User: The middle arginine in a run of three stands out at this site on a DUF5615 domain-containing protein from Chloroflexota. How does the minibinder meet it?

Target: MKILLDNNVPRLLRNNLPGHQVDVALQFSWHTLSNGELLDRAESEGYQQLITADQRIPYQQNLSRRDIAVLIITGNRRRHVTRALNAINDAVNSVSQAETRILEIDAT

Starting binder: SREEAEREIREEIEEALAVARRARRQGEDIRELKKILYFKLDDFRDEFPDNVALYRELLREIEQV

Here is the predicted structure of the unmutated complex.
Amino acid sequence: MKILLDNNVPRLLRNNLPGHQVDVALQFSWHTLSNGELLDRAESEGYQQLITADQRIPYQQNLSRRDIAVLIITGNRRRHVTRALNAINDAVNSVSQAETRILEIDAT
Amino acid sequence: SREEAEREIREEIEEALAVARRARRQGEDIRELKKILYFKLDDFRDEFPDNVALYRELLREIEQV
């Protein structure tokens, strides 16, 4: 899959999602885009999934009309994401086209 | 290893600094980039609280953008 990492997730995911093409939105200077603009740009560039820590997206955007899947992780500390890599990989591989899913990251 | 993890987050911050420095040279508003940089620096401190010297160096670099 072609996957985009939002600016608020650790870059370590880029090299820890085997079998996918993973890009970081910060590399493209998309940091000034609203969530709606980010989703528009990601779809136009052929991204199939966005991984983000912004839990507001489902309340701000009508995701049911979009082709891109959105995986929302509830934590973005490197320490917590590193412990959750297996769960994150499982979610990445199981999320359907256009699905929005929230994955709770253990922050204890 | 712990050394590898420290190098990785240092490199992540340095890459974000390069993006911020380029944006500043191009006359862009960099306030969101600085917020991203400060979050990443805080994440470094959370994981490597003993490396005060690198923290201070990176903080100085972020402030200078």

Advisor: That is the target's R78, which forms salt bridges with the binder's E8, E12 and E47. The binder's first helix also reaches target R11 and L26, while its second runs past target H31, N7 and N76 through R79. All structures and outcomes here come from computational modelling, with nothing measured.

User: Each round mutates the baseline, the best binder so far. What does A16->T + E47->D do?

Advisor: It is predicted to destabilize the complex. T16 settles against target L26, but the shorter D47 loses the salt bridge to target R78, and binder I9 also leaves R78. That looser hold may be the cost here.

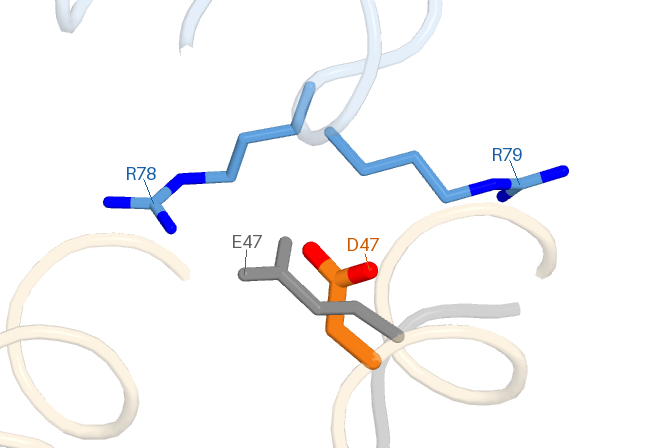
E47->D near target R78 and R79, with the old side chain gray, the new one orange and target residues blue. These views use one predicted model apiece and draw its polar contacts as dashes; a bond that most other predictions lack is treated as absent in the text.

User: What about L33->Q + D42->E?

Advisor: The prediction is strong destabilization. Binder L33 lies against target H31 and D42 pairs with target R77, but the variant cannot be placed reliably, so neither mutation can be singled out.

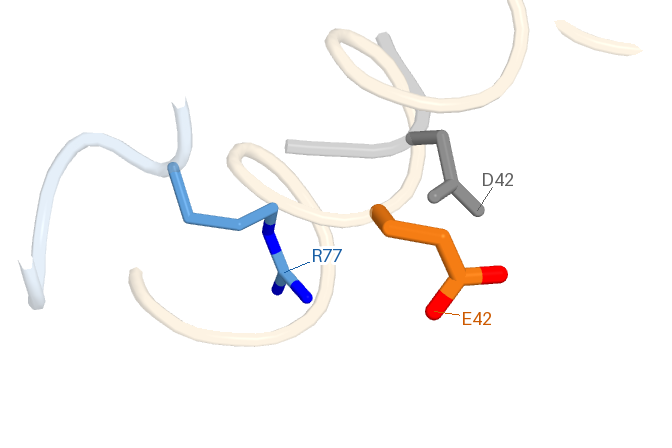
D42->E beside target R77.

User: And E28->I + D43->S?

Advisor: These are predicted to destabilize the complex greatly, leaving its arrangement uncertain. Loop residue E28 only grazes the target, whereas D43 bridges to target R77 and hydrogen-bonds to R78's backbone. Losing that charge is the likelier problem.

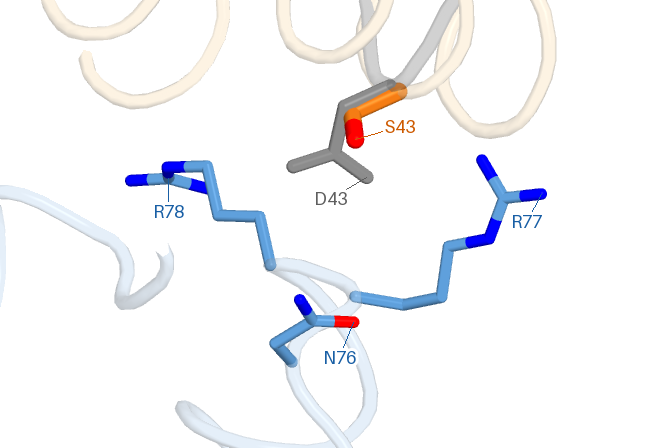
D43->S with target N76, R77 and R78.

User: How does E8->D + E12->L + D43->Y fare?

Advisor: A large destabilization is predicted, with no dependable binding geometry. All three original acids pair with target R77 or R78, and neutralizing two plausibly leaves those arginines short of partners.

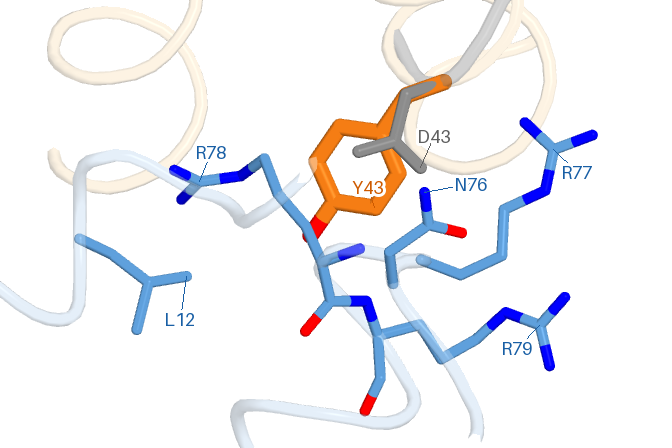
D43->Y overlaid on the baseline's pose, near target L12 and N76 through R79.

User: What happens with A16->D + F39->L?

Advisor: The pair is predicted to destabilize the complex. D16 gains a salt bridge to target R11, but L39 scarcely reaches target N76 and R77, which phenylalanine's broad ring covers. Binder K40 also ends up near R11, a potentially repulsive pairing.

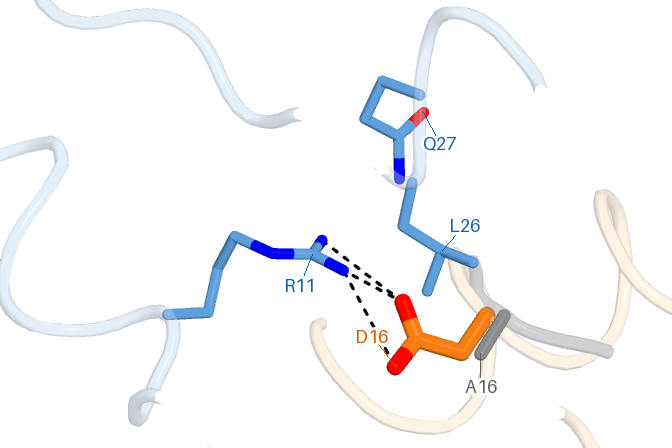
A16->D among target R11, L26 and Q27.

User: And E32->K + K40->R + E47->D?

Advisor: This combination is predicted to stabilize the complex and becomes the baseline. Positions 32 and 40 go from marginal contact to hydrogen bonding: K32 with the backbone of target H31, and R40 with that of target N8 and N76, while resting on P10. Arginine's branched tip can donate hydrogen bonds in several directions, which may suit these loops. D47 keeps the R78 bridge this time, and binder F39 gains a backbone hydrogen bond to target R77, though D42 loses its bridge there.

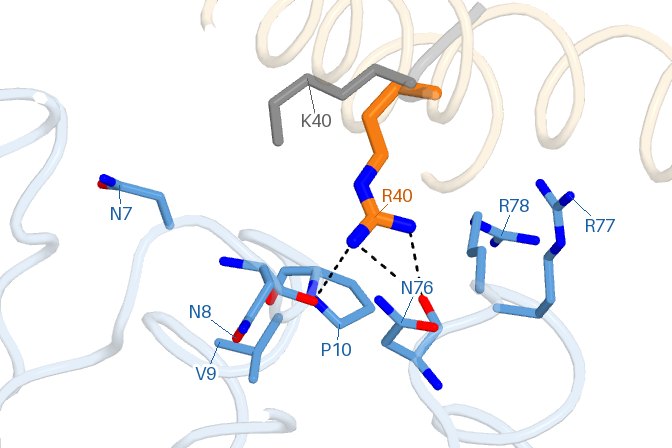
K40->R amid target N7 through P10 and N76 through R78.

User: What does A5->W + L33->S + F39->N do?

Advisor: It is predicted to destabilize the complex sharply. W5 reaches target R78, but S33 lets go of target H31 and N39 nearly leaves N76 and R77. Small polar groups seem poor substitutes for those hydrophobic surfaces.

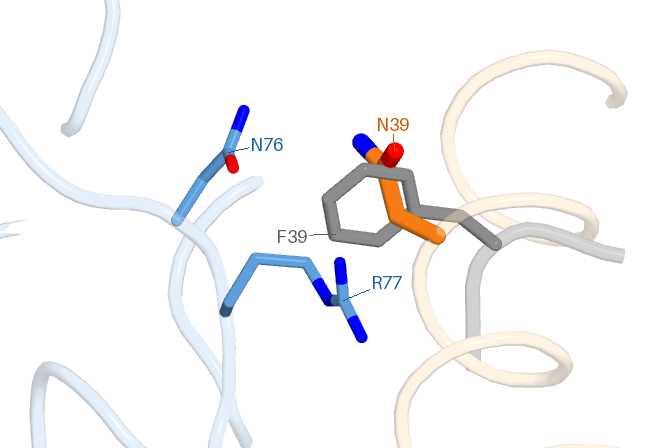
F39->N beside target N76 and R77.

User: And E11->D + E12->L?

Advisor: Severe destabilization is predicted. The shorter D11 loses the salt bridge to target R11. The new leucine still touches that arginine, but its side chain cannot replace glutamate's hydrogen bond to the backbone.

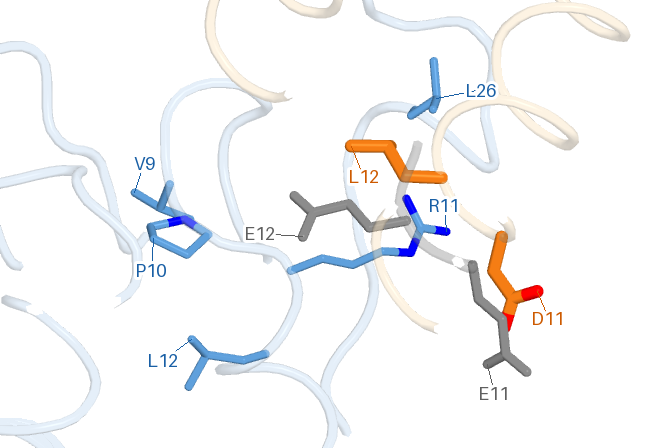
E11->D + E12->L facing target V9 through L12 and L26.

User: How about R40->K + D47->E?

Advisor: Reverting these is predicted to destabilize the complex. Either acid at 47 bridges to target R78, whereas K40 loses the backbone bonds to target N8 and N76. That points to R40 as the more valuable residue, without isolating it.

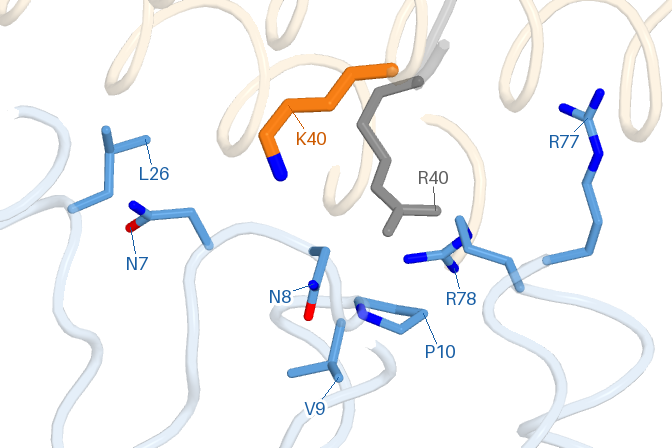
R40->K near target N7 through P10, L26, R77 and R78.

User: What follows from E15->Q + L33->M + D47->Y?

Advisor: The complex is predicted to be much less stable. M33 preserves contact with target H31, but Q15 keeps only a hydrogen bond to target R11, losing Q27, and Y47 lies against R78 and R79 without a salt bridge. Removing negative charge probably hurts on this arginine-rich surface.

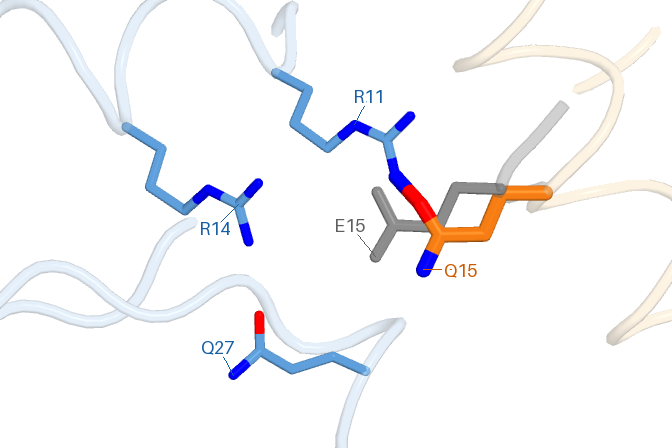
E15->Q with target R11, R14 and Q27.

User: And E12->Q + E28->Q + F39->M?

Advisor: They are predicted to destabilize the complex substantially. Q12 keeps glutamate's contacts with target R11, and Q28 gains a hydrogen bond to target H31. However, M39 loses target R77 and binder R40 loses target N8. The missing ring or the missing charge at 12 could be responsible.

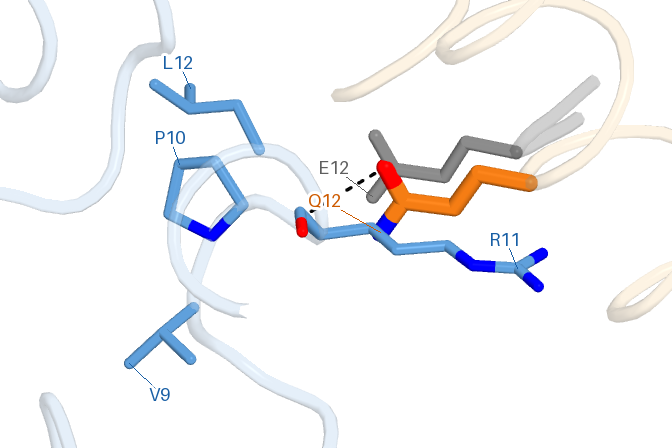
E12->Q beside target V9 through L12.

User: What about E11->Q + K32->N?

Advisor: Destabilization is predicted. Neutral Q11 gives up the salt bridge to target R11, and N32, perhaps too short, misses the backbone of target H31.

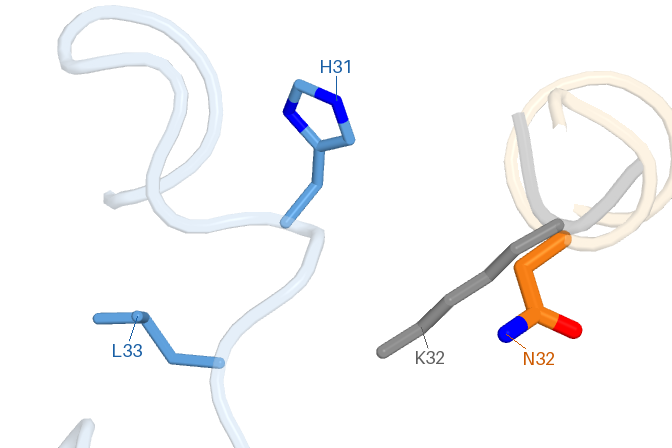
K32->N near the target's H31 and L33.

User: And E12->R + E15->A?

Advisor: This is predicted to destabilize the complex heavily, and no trustworthy placement emerges. Both glutamates engage target R11, so removing them and adding a positive charge plausibly turns attraction into repulsion.

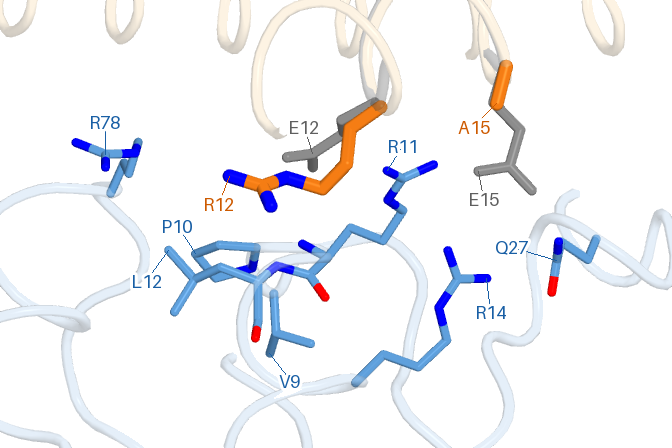
E12->R + E15->A overlaid on the baseline's pose, near target V9 through L12, R14, Q27 and R78.

User: How does E8->D + F39->W do?

Advisor: It is predicted to destabilize the complex, even though D8 gains salt bridges to target R11 and R78. W39 touches target N8 and N76 but leaves R77, and binder R40 loses its bond to N8. The larger ring may disturb that fit.

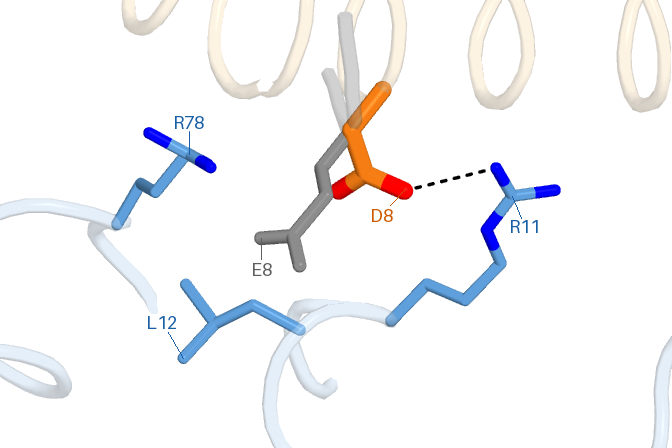
E8->D with target R11, L12 and R78.

User: And A5->N + K32->N + R40->T?

Advisor: The predicted destabilization is large, and the binder's position is unresolved. A5 has little target contact to lose, so the likelier cause is shortening K32 and R40, which both reach the target's backbone.

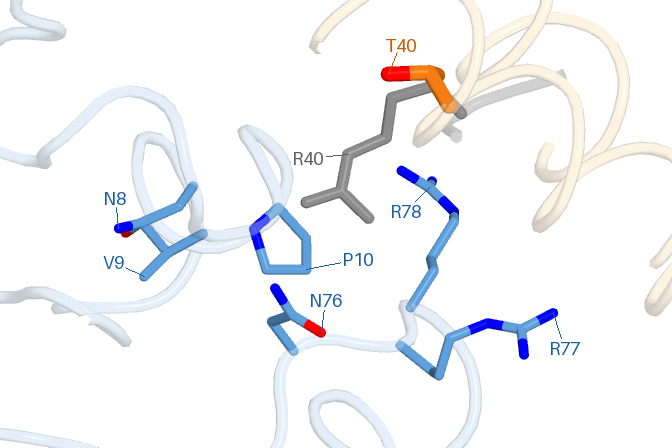
R40->T near target N8 through P10 and N76 through R78.

User: What does K32->D + L33->Y + R40->W do?

Advisor: It is predicted to destabilize the complex drastically, with no reliable model of the new contacts. The binder's K32 and L33 both meet target H31, and tryptophan probably cannot reproduce R40's hydrogen bonds.

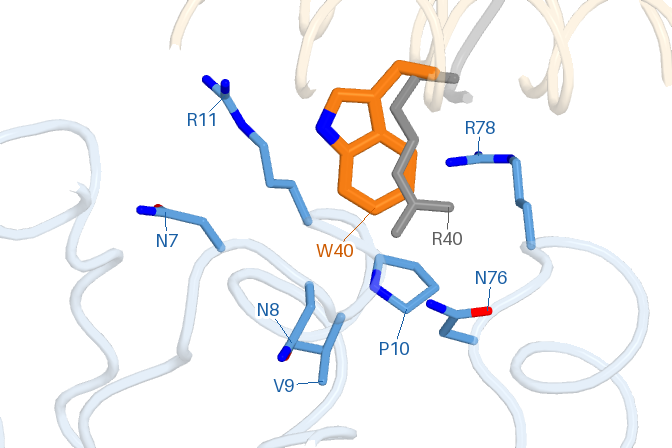
R40->W among target N7 through R11, N76 and R78.

User: And E8->Q + E12->Y + D42->E?

Advisor: Major destabilization is predicted. Positions 8 and 42 contribute little contact before or after. Y12 touches target R11 but loses the backbone bond, and binder E15 leaves target Q27, suggesting that tyrosine fits poorly here.

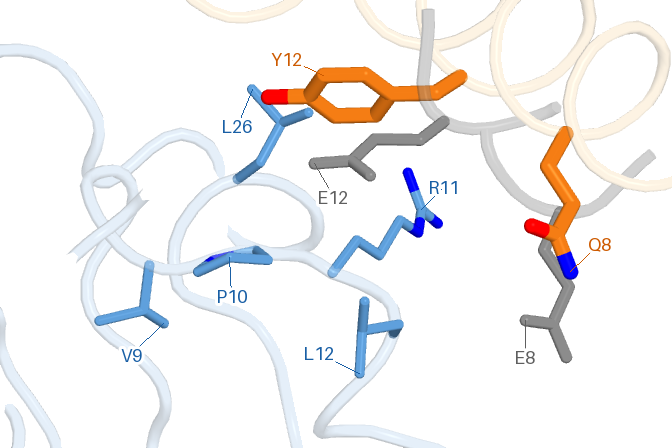
E8->Q + E12->Y facing target V9 through L12 and L26.

User: What about A16->T + D46->L?

Advisor: The pair is predicted to stabilize the complex and is carried forward. Where alanine only brushes target L26, T16 nestles against it and hydrogen-bonds to target R11. L46 trades the salt bridge with target R79 for contact along R77 and a backbone hydrogen bond to R79. Binder E15 and D42 gain bridges to target R14 and R77, respectively. T16 also features in the unfavorable first round, so its own contribution remains uncertain.

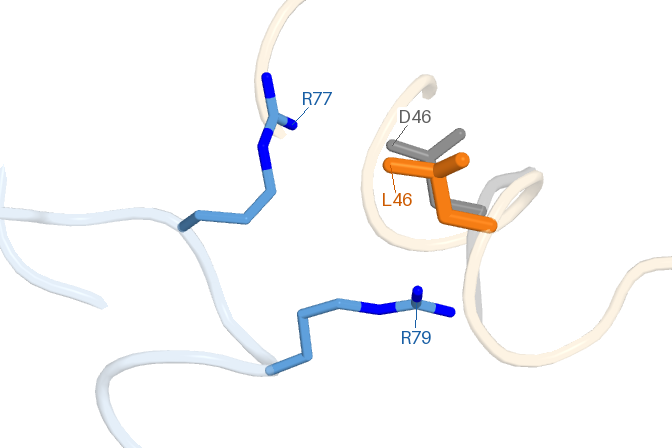
D46->L beside target R77 and R79.

User: Which design comes out best, and what does this target want?

Advisor: The best carries A16->T + E32->K + K40->R + D46->L + E47->D and is predicted, with a confidently modelled interface, to form a far more stable complex than the start.

Final binder: SREEAEREIREEIEETLAVARRARRQGEDIRKLKKILYFRLDDFRLDFPDNVALYRELLREIEQV

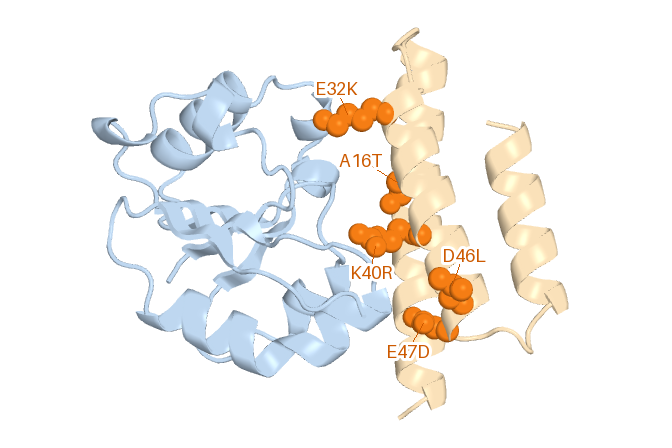
The final complex, with the target pale blue, the binder pale orange and side chains that differ from the start as orange spheres.

The predictions favor acids facing the target's arginines: binder E11, E12 and E15 around R11, and D42, D43 and D47 along R77 through R79. They favor long hydrogen-bond donors aimed at target backbone, with binder R40 at N8 and N76 and K32 at H31. Close-fitting side chains complete the interface: binder F39 against target N76 and R77, L33 against H31, T16 and V19 against L26, and L46 along R77.

They disfavor combinations that neutralize the acids at 11, 12, 15, 43 or 47, shorten K32, or replace F39 or R40, even with a similar residue. Extra salt bridges do not guarantee a predicted gain, and because every round combines mutations, these individual preferences remain inferences.